Reading a nanobody interface with a DUF7716 protein, edit by edit

The target was a DUF7716 domain-containing protein from Gammaproteobacteria: MKLINVITDRSSLDESYTIYATTPWTKNSECVVEYEPDDGALPDAAKINGMKYFIEVFLLNEFVEGWLANSNVKPSDEEICQRVIYYAQNDA

The starting binder was a nanobody of 116 residues: QLQLVESGGGLVQAGGSLRLSCTASGSVHNMGWFRQGPGKEREFVAYIVLIRGSKAYADSVKGRFTISRDNAKNTLYLQMNSLKSEDTAVYYCAARPREDRSLYVWGKGTRVTVSS

The two are predicted to dock like this:
Amino acid sequence: MKLINVITDRSSLDESYTIYATTPWTKNSECVVEYEPDDGALPDAAKINGMKYFIEVFLLNEFVEGWLANSNVKPSDEEICQRVIYYAQNDA
Amino acid sequence: QLQLVESGGGLVQAGGSLRLSCTASGSVHNMGWFRQGPGKEREFVAYIVLIRGSKAYADSVKGRFTISRDNAKNTLYLQMNSLKSEDTAVYYCAARPREDRSLYVWGKGTRVTVSS
């Protein structure tokens, strides 16, 4: 899955799951959405594909909903994706 | 290594209140509460992003639960009000360590039982 598509379709995701993606993070990064293992390590799908922790789904939703609620203009999917990547790199 | 110790669980009547605490032994990046009910997967409850102080709640607990943190005591709290039988679960404190936020550290959990 491409990171931009997962972020765009975020409302279909289970909030208790976590997004993992190949670094460096771009809109075209390959990603998986997985339940975090009980031992706190990377899930097997992320390990096999060389992916790193990106963001929890609940945190993605909280961030985007807050940002959109304060915006008069609807951002494009690419703008949302770029803003989420910045958030994951710097704030989350 | 980072360790998390939860406390405050117990038996409480429906409509009652309970306050959970979680003390971290070292520096954390972000912290939150998850829970696992009987026969269910672990689910998100509440989370705090420490650098900004922003908070997230599961829809099922919004308006009833409040997450907060005492930075001086390195302690996370969950105030649970208007408790319902479906809130019965083991509640886990979770944190991402400051030195490696790619990891999750889980506490051992504290049991909350809500009786009717």
């Amino acid at each position: 899955m491409k990171l931009i598509n997962v972020i765009t379709d975020r409302s279909s995701l289970d909030e208790s799951y976590t997004i993992y993606a190949t670094t460096p993070w771009t809109k075209n990064s390959e990603c998986v959405v997985e339940y975090e293992p009980d031992d706190g390590a990377l899930p097997d799908a992320a390990k096999i594909n060389g992916m790193k922790y990106f963001i929890e789904v609940f945190l993605l939703n909280e961030f985007v909903e807050g940002w959109l609620a304060n915006s008069n203009v609807k951002p494009s999917d690419e703008e949302i994706c770029q803003r989420v990547i910045y958030y994951a790199q710097n704030d989350a | 290594q980072l360790q998390l110790v939860e406390s405050g669980g117990g038996l409480v009547q429906a409509g009652g209140s309970l306050r959970l605490s979680c003390t971290a032994s070292g520096s954390v990046h972000n912290m939150g509460w998850f829970r696992q009910g009987p026969g269910k997967e672990r689910e998100f409850v509440a989370y705090i992003v420490l650098i900004r102080g922003s908070k997230a709640y599961a829809d099922s607990v919004k308006g009833r639960f409040t997450i907060s943190r005492d930075n001086a005591k390195n302690t996370l709290y969950l105030q649970m009000n208007s408790l319902k039988s479906e809130d019965t679960a083991v509640y886990y404190c979770a944190a991402r360590p400051r030195e490696d936020r790619s990891l999750y550290v889980w506490g051992k959990g504290t049991r909350v039982t809500v009786s009717s």

The site on the target combined acidic side chains with hydrophobic surface. Its loop residues Glu36 and Asp38 and its strand residue Glu56 supplied negative charge, which the binder met with Arg42 and Arg96. A target helix presented Phe58 and Leu59 to the binder's Phe34, Phe44, Tyr47 and Val49. Toward the target's C-terminus, Tyr87, Asp91 and Ala92 offered further contacts. Numbering here runs sequentially along each chain and does not follow an antibody scheme.

All structures and changes in binding described here were predicted by computer, and none was measured. Each variant was made from the best binder so far, called the parent sequence, and compared with it. Edits always refer to binder residues.

The first variant, Tyr47Val + Arg52Phe, gave a large predicted loss. The binder's Tyr47 had hydrogen-bonded to target Glu56 and rested against Phe58 and Leu59, while its Arg52 had hydrogen-bonded to target Tyr87 and touched Asp91. Neither new side chain could form those bonds. The variant could not be placed reliably on the target, so its contacts were unknown, as was each edit's share of the loss.

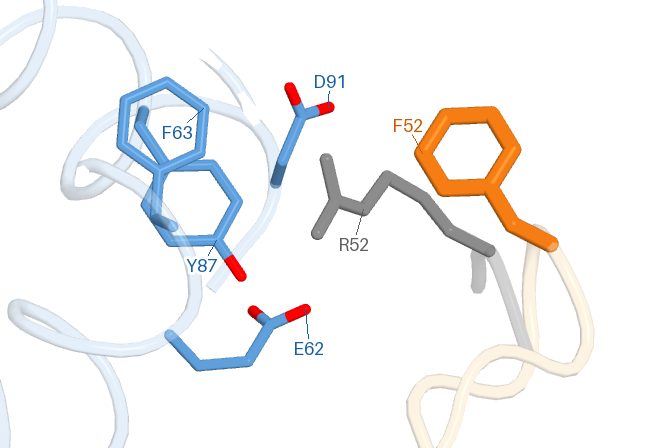
Arg52Phe laid onto the parent's pose near target Glu62, Phe63, Tyr87 and Asp91, with the old side chain in gray, the new one in orange and target residues in blue. The close-ups each come from a single predicted structure, whose polar contacts are dashed; only those that persist from model to model count as bonds in the text.

Arg96Leu alone caused a large predicted loss. The arginine had formed salt bridges with target Glu36 and Glu56 and lain against Tyr53. Leucine kept some hydrophobic bulk but lacked the charge and reach, and no dependable binding pose emerged. This acidic patch seemed to need a positive partner.

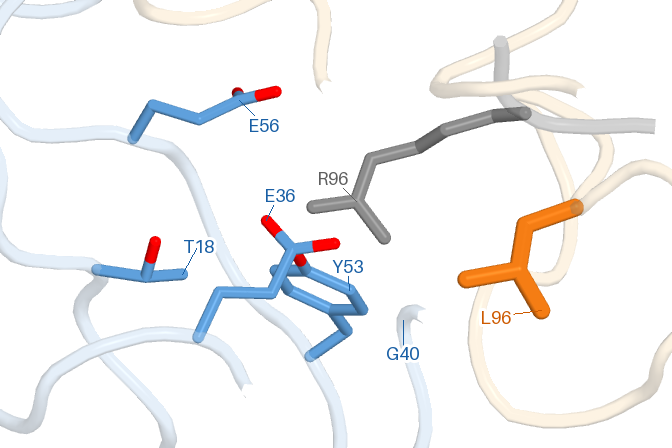
Arg96Leu with target Thr18, Glu36, Gly40, Tyr53 and Glu56.

For Val49Trp + Arg52Tyr, the predicted loss was also large. The binder's Val49 had sat against target Leu59, where tryptophan may have been too bulky. Tyrosine at binder position 52 removed a positive charge beside target Asp91. Either edit could have left the complex as poorly defined as it was.

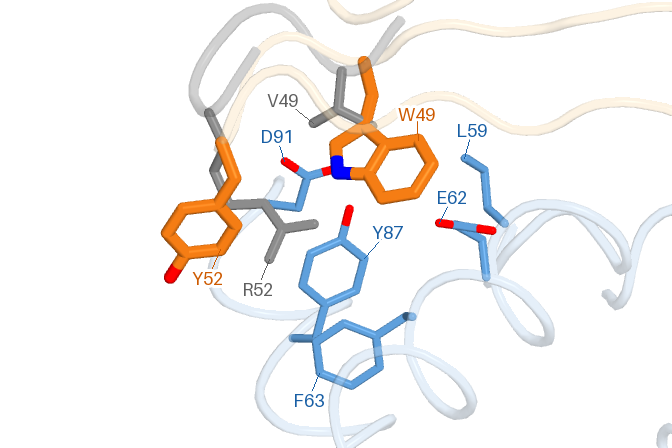
Val49Trp + Arg52Tyr with target Leu59, Glu62, Phe63, Tyr87 and Asp91.

Asn30Leu + Tyr104Asp led to a large predicted loss, with no trustworthy pose. The binder's Asn30 had only grazed target Ala92, but its Tyr104 had leaned on target Glu36, hydrogen-bonded to Glu56 and paired backbones with Gly40. An aspartate between two glutamates would probably be repelled, although that edit was not tested alone.

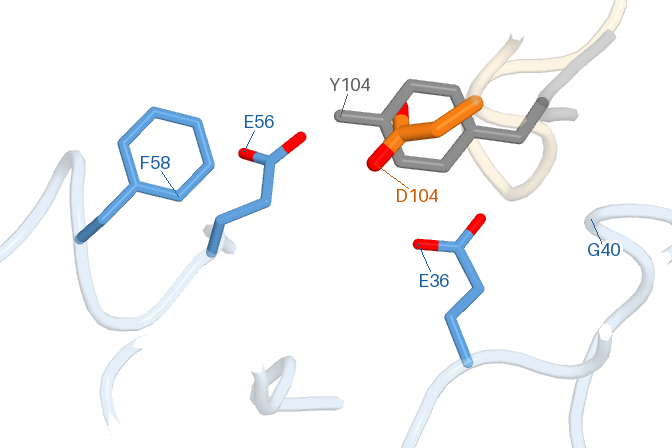
Tyr104Asp with target Glu36, Gly40, Glu56 and Phe58.

Val49Ala + Ser102Phe came out as a large predicted loss. Alanine shortened the side chain that had met target Leu59, and phenylalanine put a ring where serine had lightly brushed target Gly40 and Tyr53. Lost packing and new crowding were both plausible, but the binder's placement was too uncertain to tell.

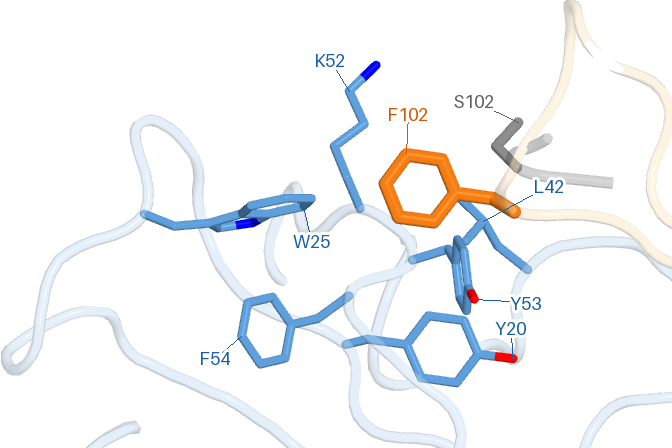
Ser102Phe laid onto the parent's pose, among target Tyr20, Trp25, Leu42, Lys52, Tyr53 and Phe54.

Tyr47Phe + Ala56Trp produced a predicted loss. The phenylalanine still met target Phe58 and Leu59, but had no hydroxyl to bond with Glu56. The binder's Ala56 had touched target Glu62, whereas the tryptophan lay against target Tyr53, Ile55, Leu59, Tyr87, Ala88 and Ala92 in a different binding pose. Those broad contacts belonged to a rearranged interface, so they could not be read as additions to the old one.

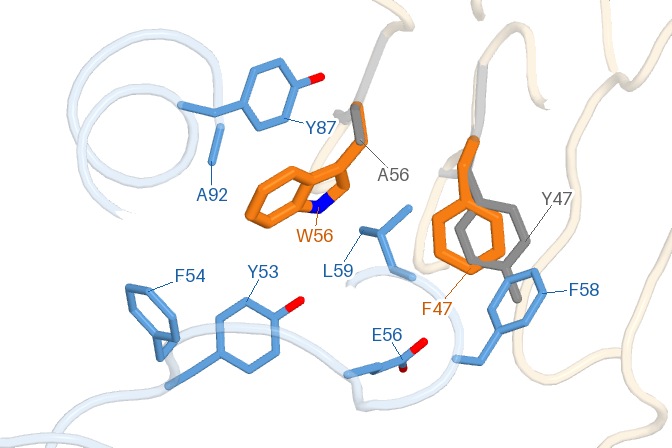
Tyr47Phe + Ala56Trp, with the old binder laid onto the new pose, near target Tyr53, Glu56, Phe58, Leu59, Tyr87 and Ala92.

With Ser54Arg + Arg96Tyr came a large predicted loss and no settled pose. The binder's Ser54 had made no consistent contact with the target, while tyrosine at position 96 could not replace the salt bridges to target Glu36 and Glu56. The binder's net charge was unchanged, which suggested that the location of the arginine mattered.

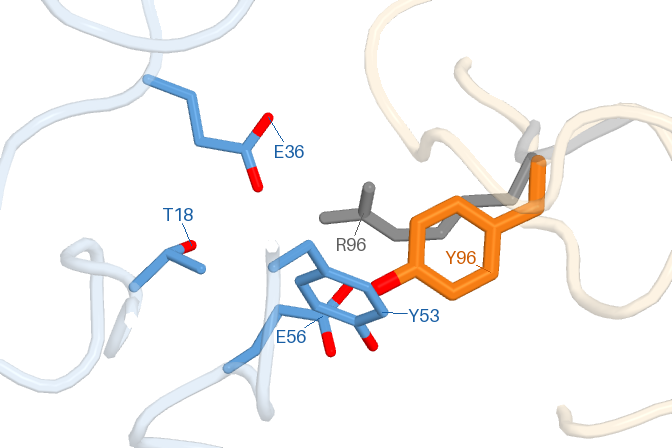
Arg96Tyr laid onto the parent's pose, near target Thr18, Glu36, Tyr53 and Glu56.

Ser102Asp gave a predicted gain. Where serine had scarcely reached the target, aspartate formed a salt bridge with target Lys52, hydrogen-bonded to the backbone of Tyr53 and fitted against Leu42 and Lys52. Elsewhere, the binder's Trp106 came into contact with target Asp38. Despite the acidity of the site as a whole, a short, negative side chain apparently suited this spot beside a lysine. This variant became the parent sequence.

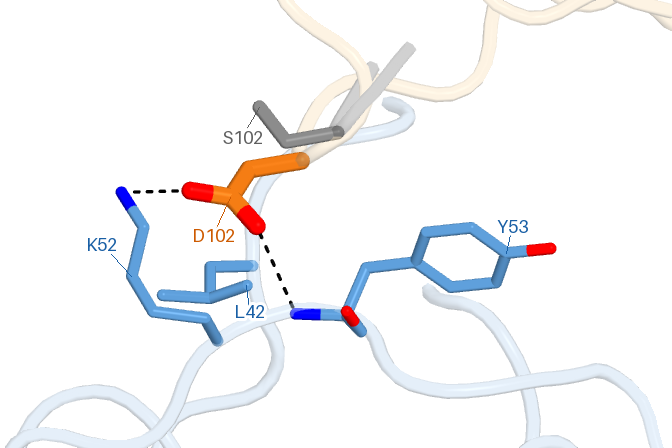
Ser102Asp with target Leu42, Lys52 and Tyr53.

His29Ala + Arg96Asn resulted in a large predicted loss. The histidine had touched target Ala92 and bonded to its backbone, and the arginine had bridged target Glu36 and Glu56. With both side chains replaced, the binder had no convincing position on the target.

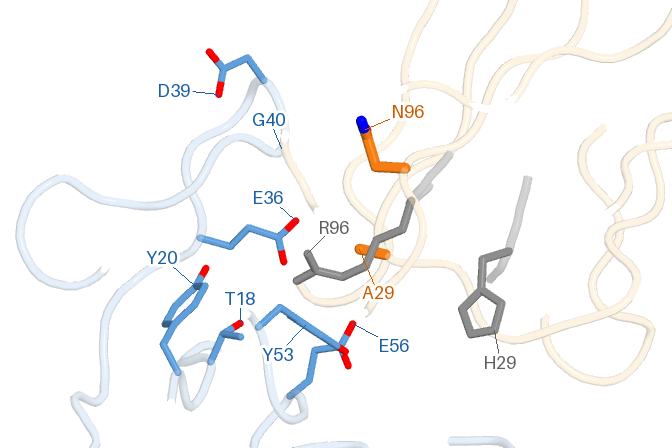
His29Ala + Arg96Asn with target residues including Tyr20, Glu36, Tyr53 and Glu56.

Asn30Trp + Arg101Ile likewise brought a large predicted loss. In the parent sequence, Arg101 lay against target Tyr53 and hydrogen-bonded to the backbone of Ala92, a bond that isoleucine's side chain could not make. Tryptophan added considerable bulk where the binder's Asn30 had just reached that same alanine. No reliable structure was available to separate these effects.

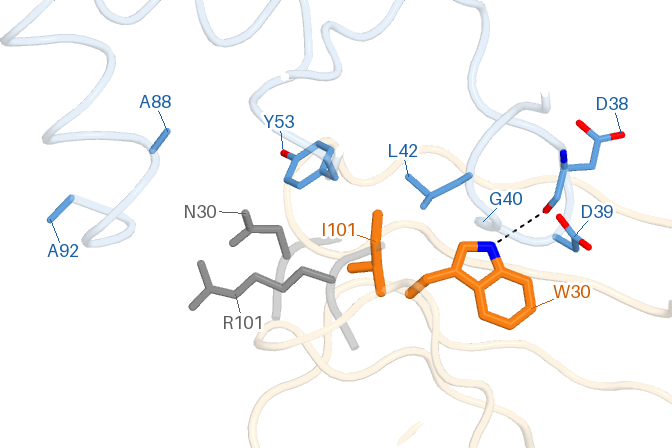
Asn30Trp + Arg101Ile with target residues including Asp38, Leu42, Tyr53, Ala88 and Ala92.

Ala56Tyr was a predicted loss. The tyrosine kept alanine's contact with target Glu62, reached Leu59 and hydrogen-bonded to Tyr87, and the binder's Lys62 gained a salt bridge to target Glu62. These additions did not explain the result, a reminder that a busier interface need not be predicted to bind better.

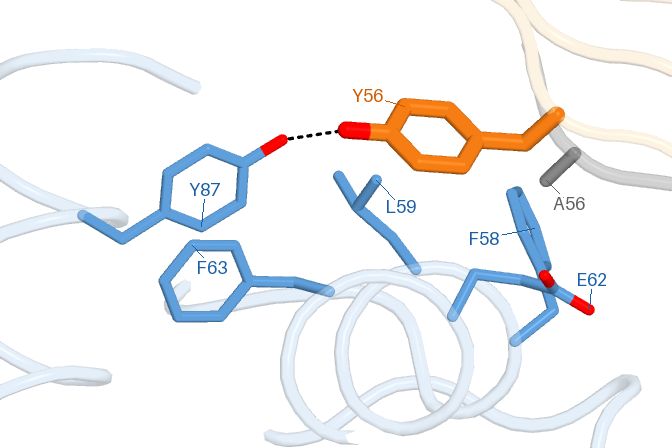
Ala56Tyr with target Phe58, Leu59, Glu62, Phe63 and Tyr87.

Arg96Asn, this time on its own, gave a large predicted loss and again left the pose unresolved. It was therefore damaging even without His29Ala. Asparagine is polar, but it is short and neutral, and it did not stand in for the salt bridges to target Glu36 and Glu56. Together with the leucine variant, this pointed to a need for charge and length.

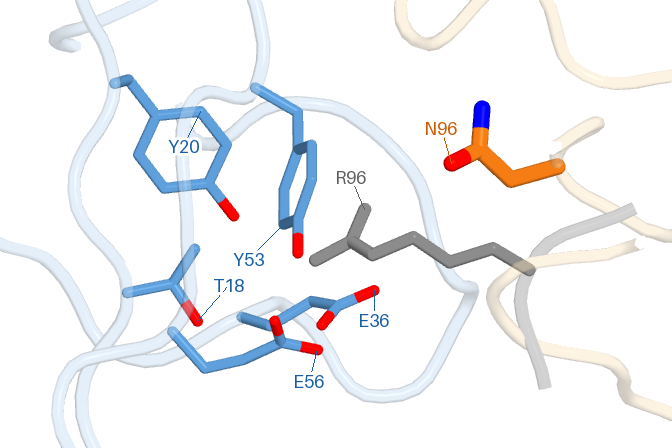
Arg96Asn with target Thr18, Tyr20, Glu36, Tyr53 and Glu56.

Ile51Lys + Arg98Lys yielded a predicted gain. The binder's Lys51 kept the contact that isoleucine had made with target Asp91 and added a hydrogen bond to the backbone of Asn90. A flexible, positive side chain plausibly suited this acidic end of the target. Binder position 98 had no steady contact before or after, though an indirect contribution could not be excluded. Both edits were carried forward.

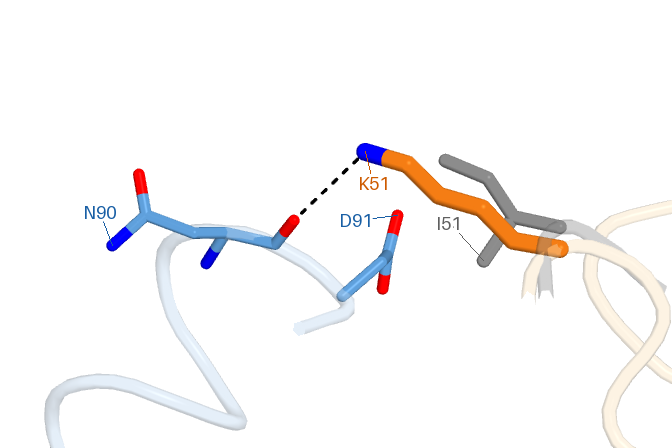
Ile51Lys with target Asn90 and Asp91.

Tyr47Asn + Leu50Val made for another predicted gain. In this parent sequence, Tyr47 touched target Phe58 and Leu59 but no longer bonded to Glu56, and the smaller asparagine kept only the Phe58 contact. Binder position 50 did not engage the target consistently in either form. Elsewhere, the binder's Asn30 gained a hydrogen bond to target Glu56, its Phe34 met target Ser16, and its Phe44 met target Glu15. The smaller side chains may have let the surrounding interface settle, but neither edit could be credited alone. Both entered the parent sequence.

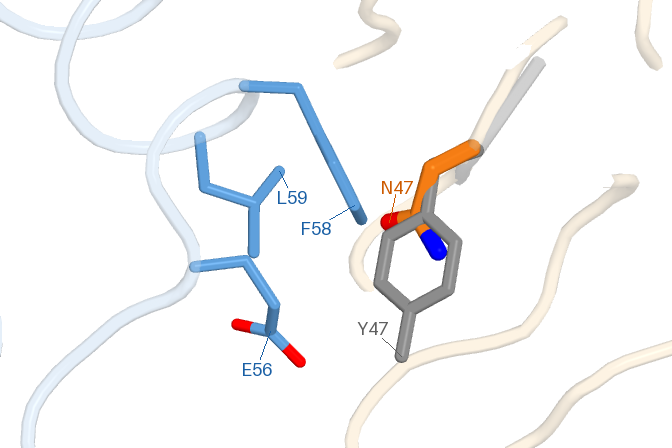
Tyr47Asn with target Glu56, Phe58 and Leu59.

Asn30Ser + Val49Ile showed a large predicted loss. Serine may have been too short to preserve the new hydrogen bond to target Glu56, and isoleucine may have crowded target Leu59. Although both edits were chemically conservative, the pair left no credible pose in which to check either idea.

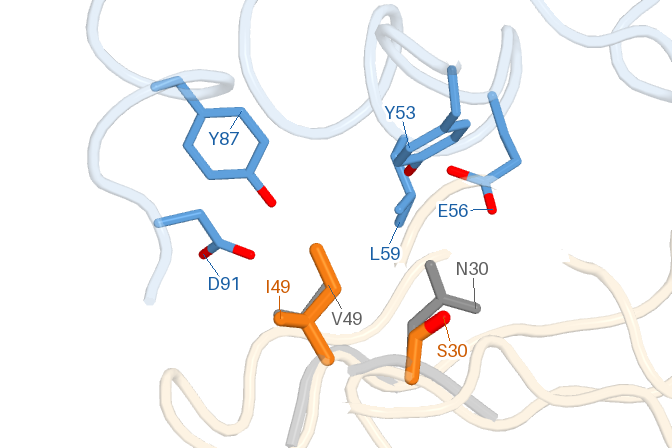
Asn30Ser + Val49Ile laid onto the parent's pose, near target Tyr53, Glu56, Leu59, Tyr87 and Asp91.

For Val49Tyr + Leu103Met, the outcome was a large predicted loss. Tyrosine exchanged valine's contact with target Leu59 for a hydrogen bond to Glu56 and a contact with Ala92. Methionine, like the leucine before it, only skimmed the target loop at Gly40. Meanwhile, the binder's Arg42 lost a hydrogen bond to target Tyr35, and its Trp106 lost contact with target Asp38. Accommodating the ring may have disturbed other parts of the interface.

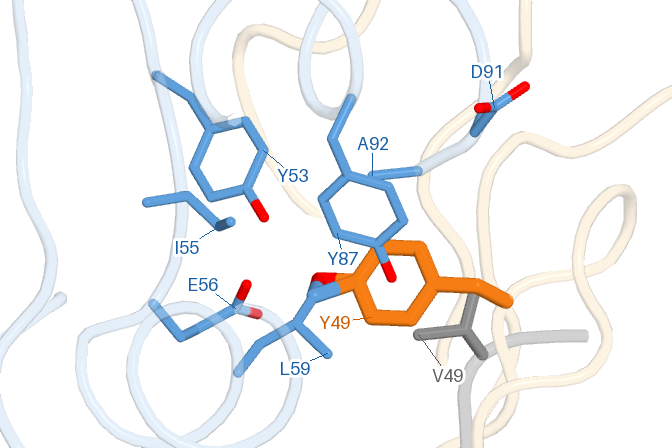
Val49Tyr with target residues including Tyr53, Glu56, Leu59, Tyr87 and Ala92.

Arg101Gln + Leu103Ile ended in a large predicted loss, with the binder's position uncertain. Its Arg101 had rested on target Tyr53, and its Leu103 had made glancing contact with target Gly40 and Ala41. Arginine's flat, charged tip often pairs well with aromatic rings, so its removal was a possible cause, as was the altered branching at binder position 103.

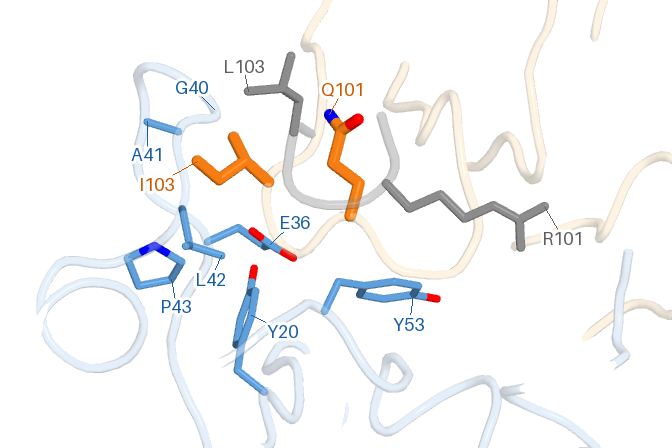
Arg101Gln + Leu103Ile laid onto the parent's pose, near target residues including Glu36, Gly40, Ala41, Leu42 and Tyr53.

Asn47Leu + Arg52Gln gave a large predicted loss. Leucine touched target Leu59 as well as Phe58. Glutamine hydrogen-bonded to target Asp91 and removed a positive charge close to target Arg83, but gave up the contact with Tyr87. The binder's Phe44 also parted from target Glu15. The lost packing may have outweighed the additions, though these mixed changes did not clearly account for so large an effect.

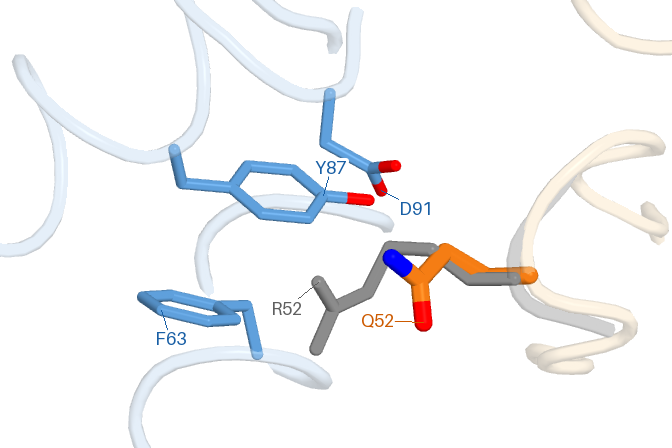
Arg52Gln with target Phe63, Tyr87 and Asp91.

The best design overall carried Tyr47Asn + Leu50Val + Ile51Lys + Arg98Lys + Ser102Asp, a large predicted gain over the start, and its interface was modelled with confidence. Its sequence was: QLQLVESGGGLVQAGGSLRLSCTASGSVHNMGWFRQGPGKEREFVANIVVKRGSKAYADSVKGRFTISRDNAKNTLYLQMNSLKSEDTAVYYCAARPKEDRDLYVWGKGTRVTVSS

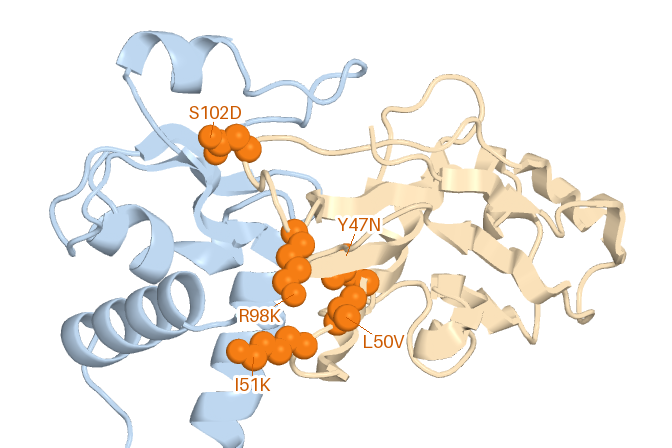
The whole final complex, with the target in pale blue, the binder in pale orange and side chains that differ from the start as orange spheres.

The predictions favored a binder that matched this target's charges locally. The clearest evidence came from single edits: binder position 96 wanted a long, positive arginine between target Glu36 and Glu56, and position 102 benefited from an aspartate facing target Lys52. Around these, the binder's Arg42, Tyr104 and Trp106 held the target loop from Tyr35 to Gly40, and its Asn30 bonded to target Glu56. Paired edits gave more tentative support to the binder's Lys51 and Arg52 beside target Asp91, and to its Arg101 against target Tyr53.

Along the target helix, the predictions favored keeping the binder's Phe34 and Phe44 on target Phe58, with compact side chains nearby: Asn47 also on Phe58, Val49 on target Leu59 and Ala56 on target Glu62. They argued against neutral replacements for the binder's Arg96 and large aromatic rings at its position 56. Every variant that replaced the binder's Asn30, Val49, Arg52, Arg101 or Tyr104 was also a large predicted loss, though always with a second edit present, so those residues looked safest left in place.